# Reading a minibinder's interface with a CASTOR ACT domain protein

Our starting design is a 67-residue minibinder that lays one strand alongside a strand of its target, a CASTOR ACT domain-containing protein from Pseudomonas.

Target sequence: MGMVNFELMFRVHASAYSIYKLKGVPEAACLSMGADFLSLSIALNETTLICTSNIQIAGCVVEQASLAWRCLEVISDHPADVVGLIAFVSNTLAGAGISMLTISSFAGDYFFVKDESLDHAITVLGAAGNIFTSITEPQGGAE

Starting binder: NDALEEFEEMIEEAMESIEEQLESGNDDFDINFNLFKPKAGSDPEFQEKMFEAFEKLLKLVRRFLEQ

Structure prediction before any mutation:
Amino acid sequence: MGMVNFELMFRVHASAYSIYKLKGVPEAACLSMGADFLSLSIALNETTLICTSNIQIAGCVVEQASLAWRCLEVISDHPADVVGLIAFVSNTLAGAGISMLTISSFAGDYFFVKDESLDHAITVLGAAGNIFTSITEPQGGAE
Amino acid sequence: NDALEEFEEMIEEAMESIEEQLESGNDDFDINFNLFKPKAGSDPEFQEKMFEAFEKLLKLVRRFLEQ
């Protein structure tokens, strides 16, 4: 195994996320009401929206929905190791049999796992070396 | 505010990318952008500007897709 020494800090988003395949373009108003992460990918034949599950989609047709995702956001400020960071997280989760989706954006790096796998994902990421995590806190930072 | 400025820059970059593709005459349009919605609080002026930025982007995207 590679000996890359990452000191990653994760924020575990409290909200559940949904992944939608849309036909058309959603109304701006519904996107404005969501939580702080949103991914909108628009292609000629397909629009994909990742957003908090509380958003009511309007102005277009929801063709498919994949529900109950949770977000692990990397909040560390070491962008020079992005390739190694993604490989490290992906290998750790894959080694534990945890399916995941990754989004790397202007705003940061986000990893999505199914809600049922969240505790397992936190455990294996915490055990994999020098990882500092901001785990889902019982009361938003009781420590 | 810094969060609004970052959001507006993100929208502006996405719109510039779409406009460049439209000007090039590219018939295969494929854009991908990830929008980070700012935690703006309840300031009505901030919320209005955020909504206007989204609306501008989505109107441009809709025009492109309907061509």
């Amino acid at each position: 195994m590679g000996m890359v020494n990452f000191e990653l800090m994760f924020r575990v988003h409290a909200s559940a996320y949904s992944i939608y395949k849309l036909k058309g373009v959603p109304e701006a108003a519904c996107l404005s009401m969501g939580a702080d992460f949103l991914s909108l990918s628009i292609a000629l034949n397909e629009t994909t929206l990742i957003c908090t599950s509380n958003i009511q989609i309007a102005g277009c047709v929801v063709e498919q929905a994949s529900l109950a995702w949770r977000c692990l956001e990397v909040i560390s400020d070491h962008p020079a190791d992005v390739v190694g960071l993604i490989a490290f997280v992906s290998n750790t989760l894959a080694g534990a049999g945890i399916s995941m989706l990754t989004i790397s954006s202007f705003a940061g790096d986000y990893f999505f796992v199914k809600d049922e796998s969240l505790d397992h994902a936190i455990t294996v990421l915490g055990a994999a070396g020098n990882i500092f995590t901001s785990i889902t806190e019982p009361q938003g930072g009781a420590e | 505010n810094d969060a609004l400025e970052e959001f507006e820059e993100m929208i502006e970059e996405a719109m510039e990318s779409i406009e460049e593709q439209l000007e090039s005459g590219n018939d295969d349009f494929d854009i991908n952008f990830n929008l980070f919605k700012p935690k703006a609080g309840s300031d009505p002026e901030f919320q209005e500007k955020m909504f206007e930025a989204f609306e501008k982007l989505l109107k441009l995207v809709r025009r492109f897709l309907e061509q």

Binder residues Ile31, Phe33 and Leu35 form backbone hydrogen bonds with target Ile42, Leu40 and Leu38, while the following loop reaches target Gly34 to Asp36. The binder's second helix rests Phe51, Phe54 and Leu58 against the target stretch from Val25 to Ser32.

Nothing here is measured: the structures are computed, and each effect comes from comparing how well the modelled interfaces rate. Edited residues always belong to the binder, and each mutant is built on the running best, initially the starting design.

## Leu35Met/Phe36Met/Phe54Tyr/Leu58Trp

Q: Leu35 pairs with target Leu38, Phe36 touches target Ala107, and Phe54 and Leu58 together cover target Val25, Ala28, Leu31 and Ser32. Does Leu35Met/Phe36Met/Phe54Tyr/Leu58Trp strengthen binding?

A: No, predicted binding gets weaker, and the starting design stays. The mutant has no reliable placement, so we cannot read new contacts. Tryptophan's bulk or tyrosine's hydroxyl may fit poorly against this largely nonpolar surface.

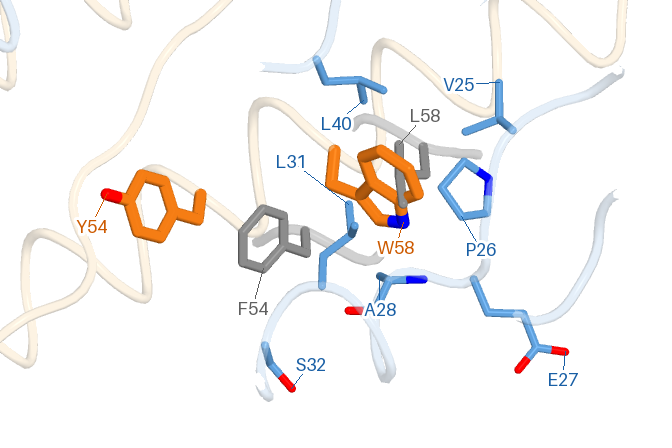
Leu58Trp and Phe54Tyr near target Val25, Ala28, Leu31 and Ser32, with old side chains gray, new ones orange and target residues blue. Only one of the repeated predictions is pictured each time, with dashes for its possible hydrogen bonds; the text counts only contacts that most of the models share.

## Phe29Leu/Asp30Asn/Phe51Met

Q: Phe29 bonds through its backbone to target Leu44, Asp30 touches target Ala43, and Phe51 covers target Ala28 and Ala29. Briefly: Phe29Leu/Asp30Asn/Phe51Met and binding?

A: Essentially no predicted effect, so the edits are dropped. Leu29 and Asn30 only graze the target, and Met51 retains just target Ala29. The lost contacts apparently contribute little.

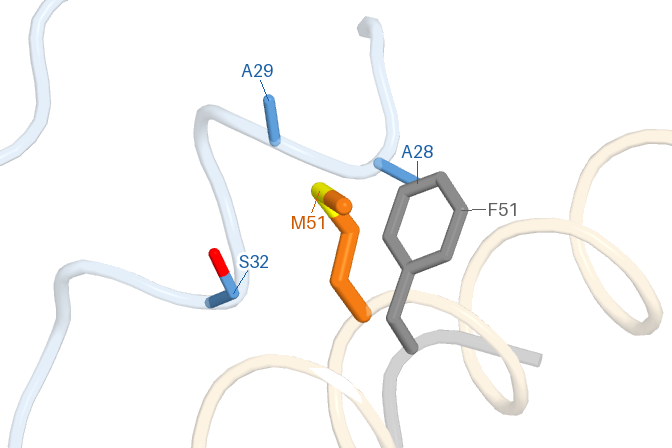
Phe51Met beside target Ala28, Ala29 and Ser32.

## Asp30Leu/Phe33Leu

Q: Asp30 touches target Ala43, while Phe33 pairs with target Leu40 and also contacts Ile42 there. Would Asp30Leu/Phe33Leu likely compromise the binder's hold?

A: Unlikely; the predicted hold stays about the same, and neither edit is kept. Leu33 preserves the pairing but loses target Ile42, which Leu30 now reaches. Position 33 seems able to manage without a ring.

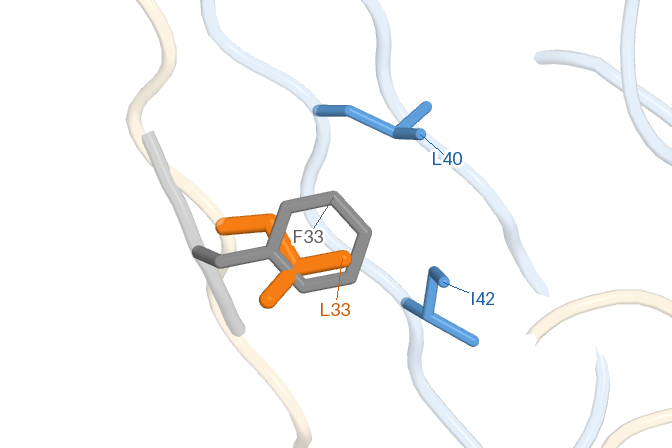
Phe33Leu beside target Leu40 and Ile42.

## Asn32Gln/Met50Phe/Phe51Tyr/Phe54Ile

Q: Asn32 touches target Ser41, Met50 grazes target Ser32, and Phe51 and Phe54 cover the target helix around Ala28. How does Asn32Gln/Met50Phe/Phe51Tyr/Phe54Ile change affinity?

A: It probably leaves modelled affinity about unchanged, so the starting design remains. Tyr51 shifts to target Ser32, Gln32 and Ile54 make only faint contact, and Phe50 makes nothing lasting. The thinner contacts do not explain the even result.

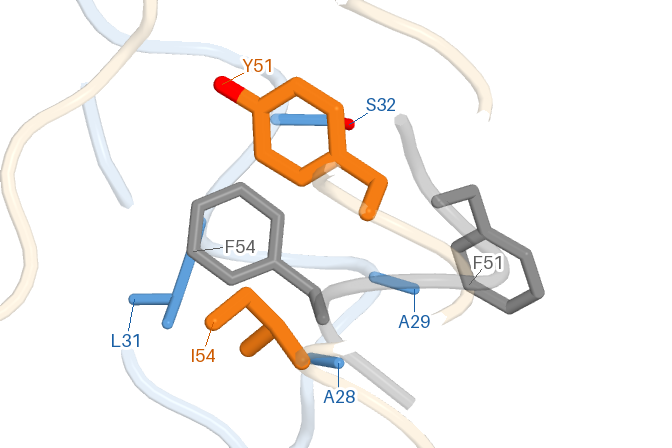
Phe54Ile and Phe51Tyr beside target Ala28, Ala29, Leu31 and Ser32.

## Asn26Gly/Phe29Tyr/Phe51Thr

Q: Asn26 has no lasting target contact, Phe29 bonds to target Leu44, and Phe51 covers target Ala28 and Ala29. How does the Asn26Gly/Phe29Tyr/Phe51Thr mutant bind compared with the running best?

A: It is predicted to bind more tightly and becomes the running best. Thr51 keeps both alanines and adds a hydrogen bond to target Ser32, Tyr29 leans on target Leu44, and Gly26 stays clear. Threonine's methyl and hydroxyl plausibly suit this mixed patch, though its share of the gain is not isolated.

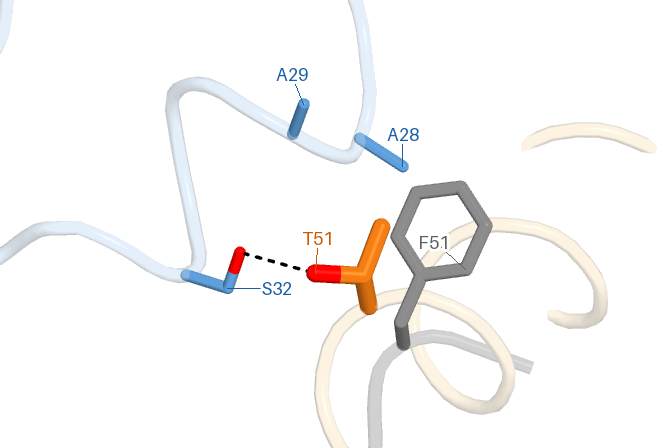
Phe51Thr beside target Ala28, Ala29 and Ser32.

## Phe33Tyr/Gln47Phe/Phe54Ser

Q: Phe33 contacts target Leu40 and Ile42, Gln47 hydrogen-bonds to target Ser32, and Phe54 covers target Ala28, Leu31 and Ser32. Does Phe33Tyr/Gln47Phe/Phe54Ser strengthen binding?

A: No, predicted binding gets much weaker, and the mutant is discarded. No dependable arrangement emerges. Hydroxyls enter two greasy sites while position 47 loses its hydrogen-bonding side chain, and any of these could be costly.

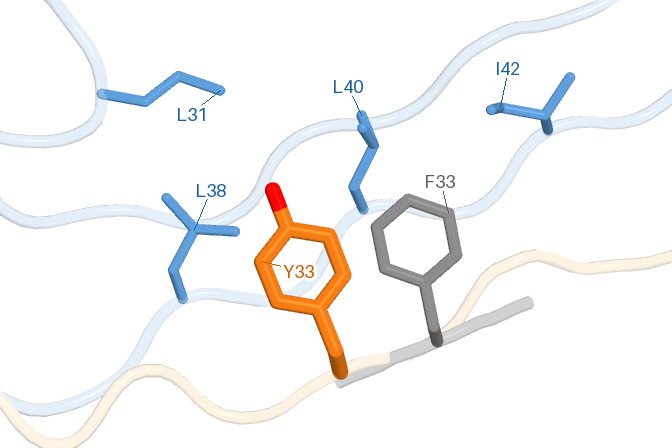
Phe33Tyr, laid onto the earlier design's pose, near target Leu31, Leu38, Leu40 and Ile42.

## Phe33Ala/Leu58Asn/Arg62Ser

Q: Phe33 contacts target Leu40 and Ile42, Leu58 covers target Val25, Ala28 and Leu31, and Arg62 touches that same valine. Briefly: Phe33Ala/Leu58Asn/Arg62Ser and binding?

A: The prediction is severe impairment, so the running best stands. The binder's position is again uncertain. Smaller or more polar side chains probably leave the target's hydrophobic surface poorly covered.

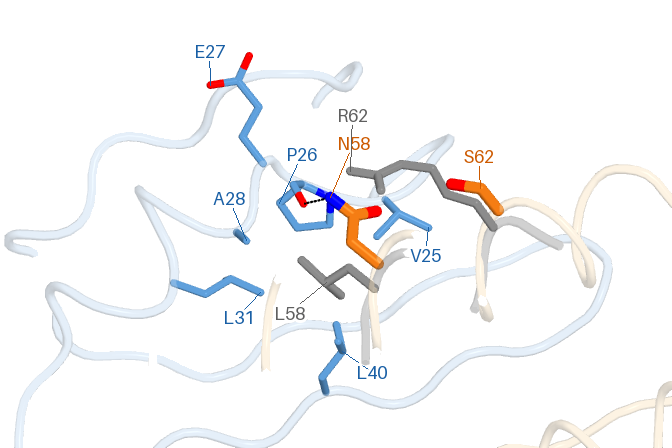
Leu58Asn and Arg62Ser near target Val25, Ala28, Leu31 and Leu40.

## Tyr29Phe/Ile31Leu/Leu35Ile/Lys37Pro

Q: Tyr29 touches target Leu44, Ile31 and Leu35 pair with target Ile42 and Leu38, and Lys37 bonds to the target backbone at Leu31, Gly34 and Asp36. Would Tyr29Phe/Ile31Leu/Leu35Ile/Lys37Pro likely compromise the hold?

A: Unlikely; the modelled hold tightens, and all four edits carry forward. Phe29 and Ile35 retain their partners, and Leu31 adds packing against target Ile42. Pro37 keeps only the Asp36 bond but nestles against target Gly34, Ala35, Phe37 and Leu38, while binder Phe36 gains target Phe37, Ala107 and Tyr110. Nonpolar packing may outweigh the lysine's lost bonds.

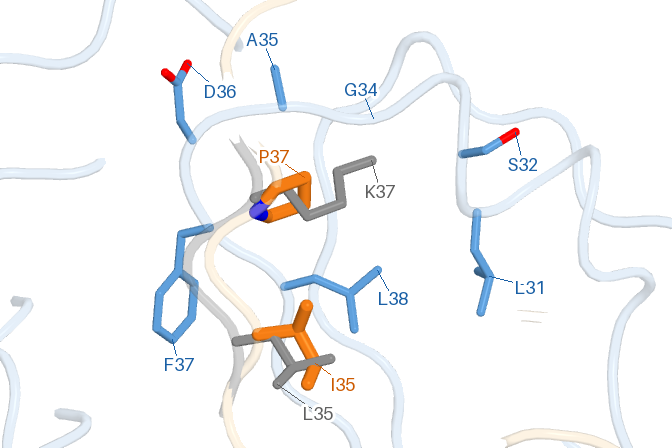
Lys37Pro and Leu35Ile beside target Leu31 and Gly34 through Leu38.

## Asp30Leu/Phe36Val

Q: Asp30 touches target Ala43, and Phe36 lies against target Phe37, Ala107 and Tyr110. How does Asp30Leu/Phe36Val change affinity?

A: It probably lowers affinity in the model, so neither edit stays. Leu30 adds target Ile42, but Val36 only brushes its neighbours, and Pro37 loses its bond to target Asp36. Asp30Leu appeared earlier in a neutral mutant, so suspicion falls on the short valine.

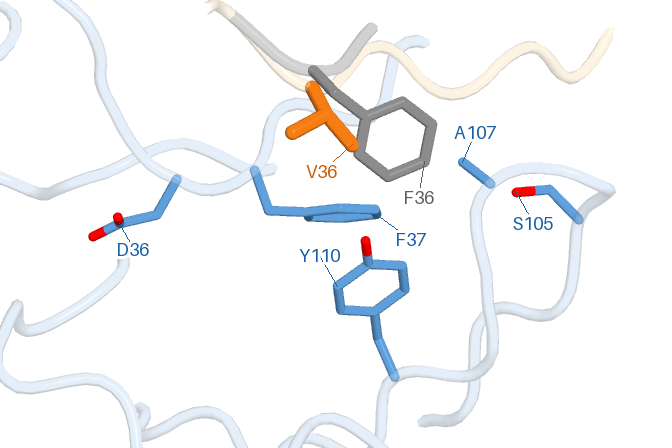
Phe36Val near target Asp36, Phe37, Ala107 and Tyr110.

## Phe36Val/Pro38Gly/Gln47Lys

Q: Phe36 has the same partners, Pro38 has no stable contact, and Gln47 bonds to the backbone of target Ser32. How does the Phe36Val/Pro38Gly/Gln47Lys mutant compare with the running best?

A: It is expected to bind more weakly and is set aside. Val36 keeps the ring's partners this time, but Lys47 loses the hydrogen bond, and Pro37 loses target Asp36, Phe37 and Leu38. Gly38, only lightly in contact, may loosen the loop.

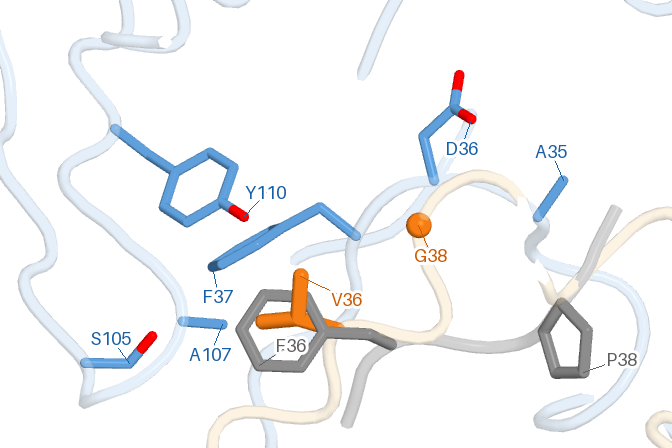
Phe36Val and Pro38Gly near target Ala35, Asp36, Phe37 and Tyr110.

## Asn32Ser/Phe54Leu/Phe64Tyr

Q: Asn32 now hydrogen-bonds to target Ser41, Phe54 covers target Ala28, Leu31 and Ser32, and Phe64 touches target Ile42. Does Asn32Ser/Phe54Leu/Phe64Tyr strengthen binding?

A: No, computed binding weakens, and the running best remains. Leu54 keeps its partners, but Ser32 hardly reaches target Ser41 and Tyr64 merely skims target Leu44. Backbone bonds to target Leu38 and Leu40 disappear, suggesting disturbed strand pairing.

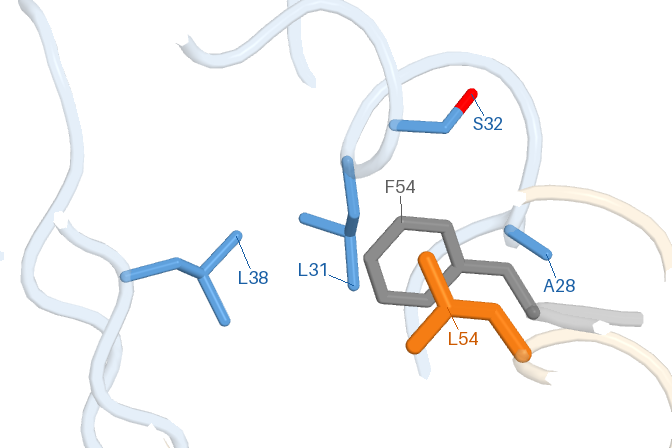
Phe54Leu beside target Ala28, Leu31, Ser32 and Leu38.

## Phe33Met/Pro37Ile

Q: Phe33 pairs with target Leu40, and Pro37 sits against target Gly34 through Leu38. Briefly: Phe33Met/Pro37Ile and binding?

A: Predicted binding improves, giving a new running best. Met33 holds target Leu40 as before, and Ile37 keeps the proline's partners except target Phe37. Binder Phe36 shifts toward target Asp36. The contacts offer no clear explanation, though flexible methionine and branched isoleucine may fit more snugly.

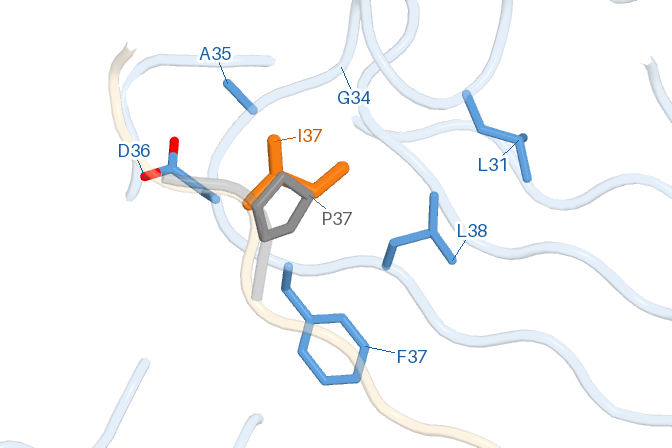
Pro37Ile beside target Leu31 and Gly34 through Leu38.

## Leu31Thr/Asn32Tyr/Met33Ile/Leu58Met

Q: Leu31, Asn32 and Met33 contact target Ile42, Ser41 and Leu40 respectively, and Leu58 covers target Val25, Ala28 and Leu31. Would Leu31Thr/Asn32Tyr/Met33Ile/Leu58Met likely compromise the hold?

A: Yes, the predicted hold weakens, and the edits are dropped. Tyr32 and Ile33 keep their partners, and Met58 even adds target Leu40. Thr31 retains its backbone bond but stops packing against target Ile42, perhaps being too small and polar.

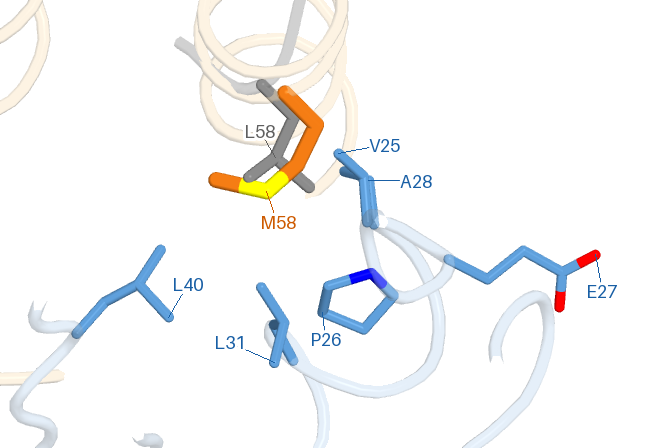
Leu58Met beside target Val25, Ala28, Leu31 and Leu40.

## Phe36Val/Ile37Pro/Asp43Ser

Q: Phe36 touches target Asp36, Ile37 bonds to that residue and contacts target Gly34, Ala35 and Leu38, and Asp43 has no lasting partner. How does Phe36Val/Ile37Pro/Asp43Ser change affinity?

A: It probably lowers modelled affinity sharply, so the running best stays. Val36 makes only glancing contacts, Ser43 none that last, and Pro37 loses the backbone bond along with target Gly34 and Leu38. The loop seems to seat less well.

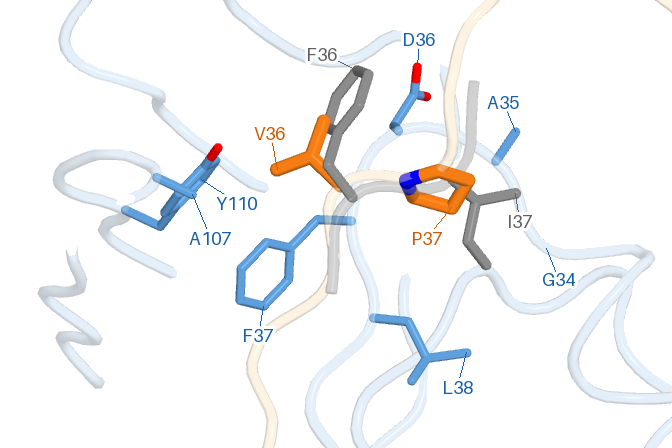
Ile37Pro and Phe36Val near target Gly34 through Leu38, Ala107 and Tyr110.

## Ile37Pro/Asp43Ser/Gln47Lys

Q: Ile37 grips the target loop around Ala35, Asp43 lacks a partner, and Gln47 hydrogen-bonds to target Ser32. How does the Ile37Pro/Asp43Ser/Gln47Lys mutant compare with the running best?

A: It is predicted to bind far more weakly and is rejected. Pro37 touches only target Phe37 and Leu38, and Lys47 gives up the hydrogen bonds. Yet proline served in an earlier running best, so context may matter. Ser43 still has no partner, but it accompanies both proline reversions and could act indirectly.

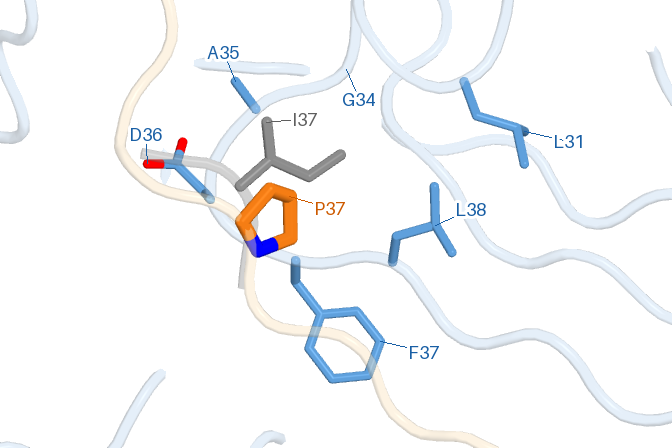
Ile37Pro beside target Leu31 and Gly34 through Leu38.

## Met33Tyr/Phe36His/Arg62Lys

Q: Met33 lies against target Leu40, Phe36 against target Asp36, and Arg62 against target Val25. Does Met33Tyr/Phe36His/Arg62Lys strengthen binding?

A: No, predicted binding gets weaker, and nothing carries forward. His36 adds a hydrogen bond to the backbone of target Asp36, and Lys62 keeps the valine. Tyr33 still pairs with target Leu40 but no longer packs against it, consistent with a hydroxyl being unwelcome here.

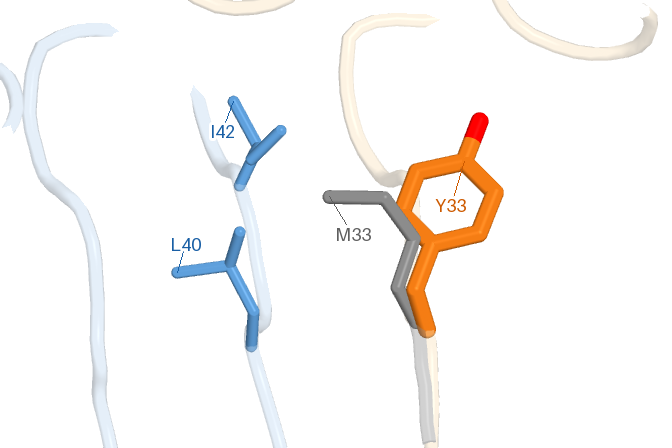
Met33Tyr beside target Leu40 and Ile42.

## Asn32Gln/Lys39Arg/Glu55Ser

Q: Asn32 touches target Ser41, Lys39 no longer has a stable partner, and Glu55 touches target Ala28. Briefly: Asn32Gln/Lys39Arg/Glu55Ser and binding?

A: Computed binding improves, and all three edits are kept. Arg39 forms a salt bridge with target Asp36 and rests against target Ala35, Glu137 and Pro138. Gln32 hydrogen-bonds to target Ser39, while Ser55 largely withdraws. Arginine's broad positive group plausibly suits this acidic corner, though the edits are not tested separately.

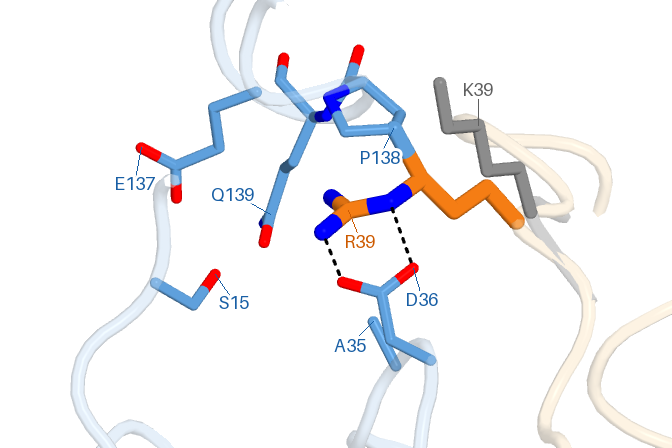
Lys39Arg near target Ala35, Asp36, Glu137 and Pro138.

## The resulting design

This last mutant is the overall best, with a confidently modelled interface and predicted binding far better than the start's. It carries Asn26Gly/Ile31Leu/Asn32Gln/Phe33Met/Leu35Ile/Lys37Ile/Lys39Arg/Phe51Thr/Glu55Ser.

Final binder: NDALEEFEEMIEEAMESIEEQLESGGDDFDLQMNIFIPRAGSDPEFQEKMTEAFSKLLKLVRRFLEQ

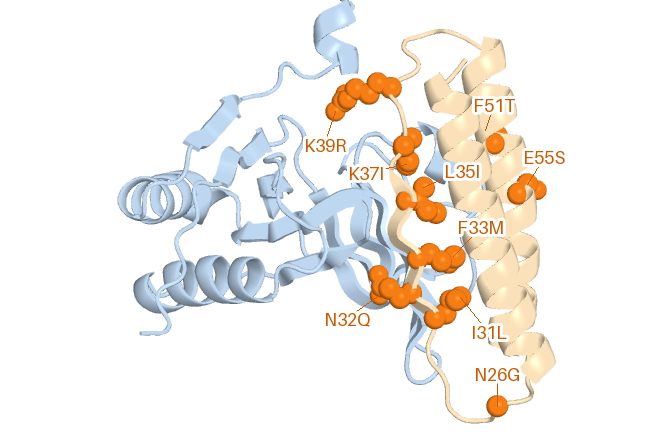
The whole final complex, with the target pale blue, the binder pale orange and side chains that differ from the start shown as orange spheres.

## What this target wants

The predictions favor a paired strand with hydrophobic side chains at binder positions 31, 33 and 35, here leucine, methionine and isoleucine, facing target Ile42, Leu40 and Leu38. Between them, binder Gln32 and Asn34 hydrogen-bond to target Ser39. Further along the binder, they favor phenylalanine at 36, a nonpolar residue such as isoleucine at 37, and arginine at 39 to meet target Asp36.

On the binder's helix, they favor Gln47 and Thr51 as hydrogen-bond partners for target Ser32, Phe54 and Leu58 over the nonpolar patch around target Ala28 and Leu31, and Phe64 and Leu65 against target Ile42.

They disfavor tyrosine or alanine at binder position 33, small or polar residues at 31 and 58, hydroxyls at 54, and replacing Phe36 or Gln47. Because every mutant combines edits, these preferences remain inferences from the computed comparisons.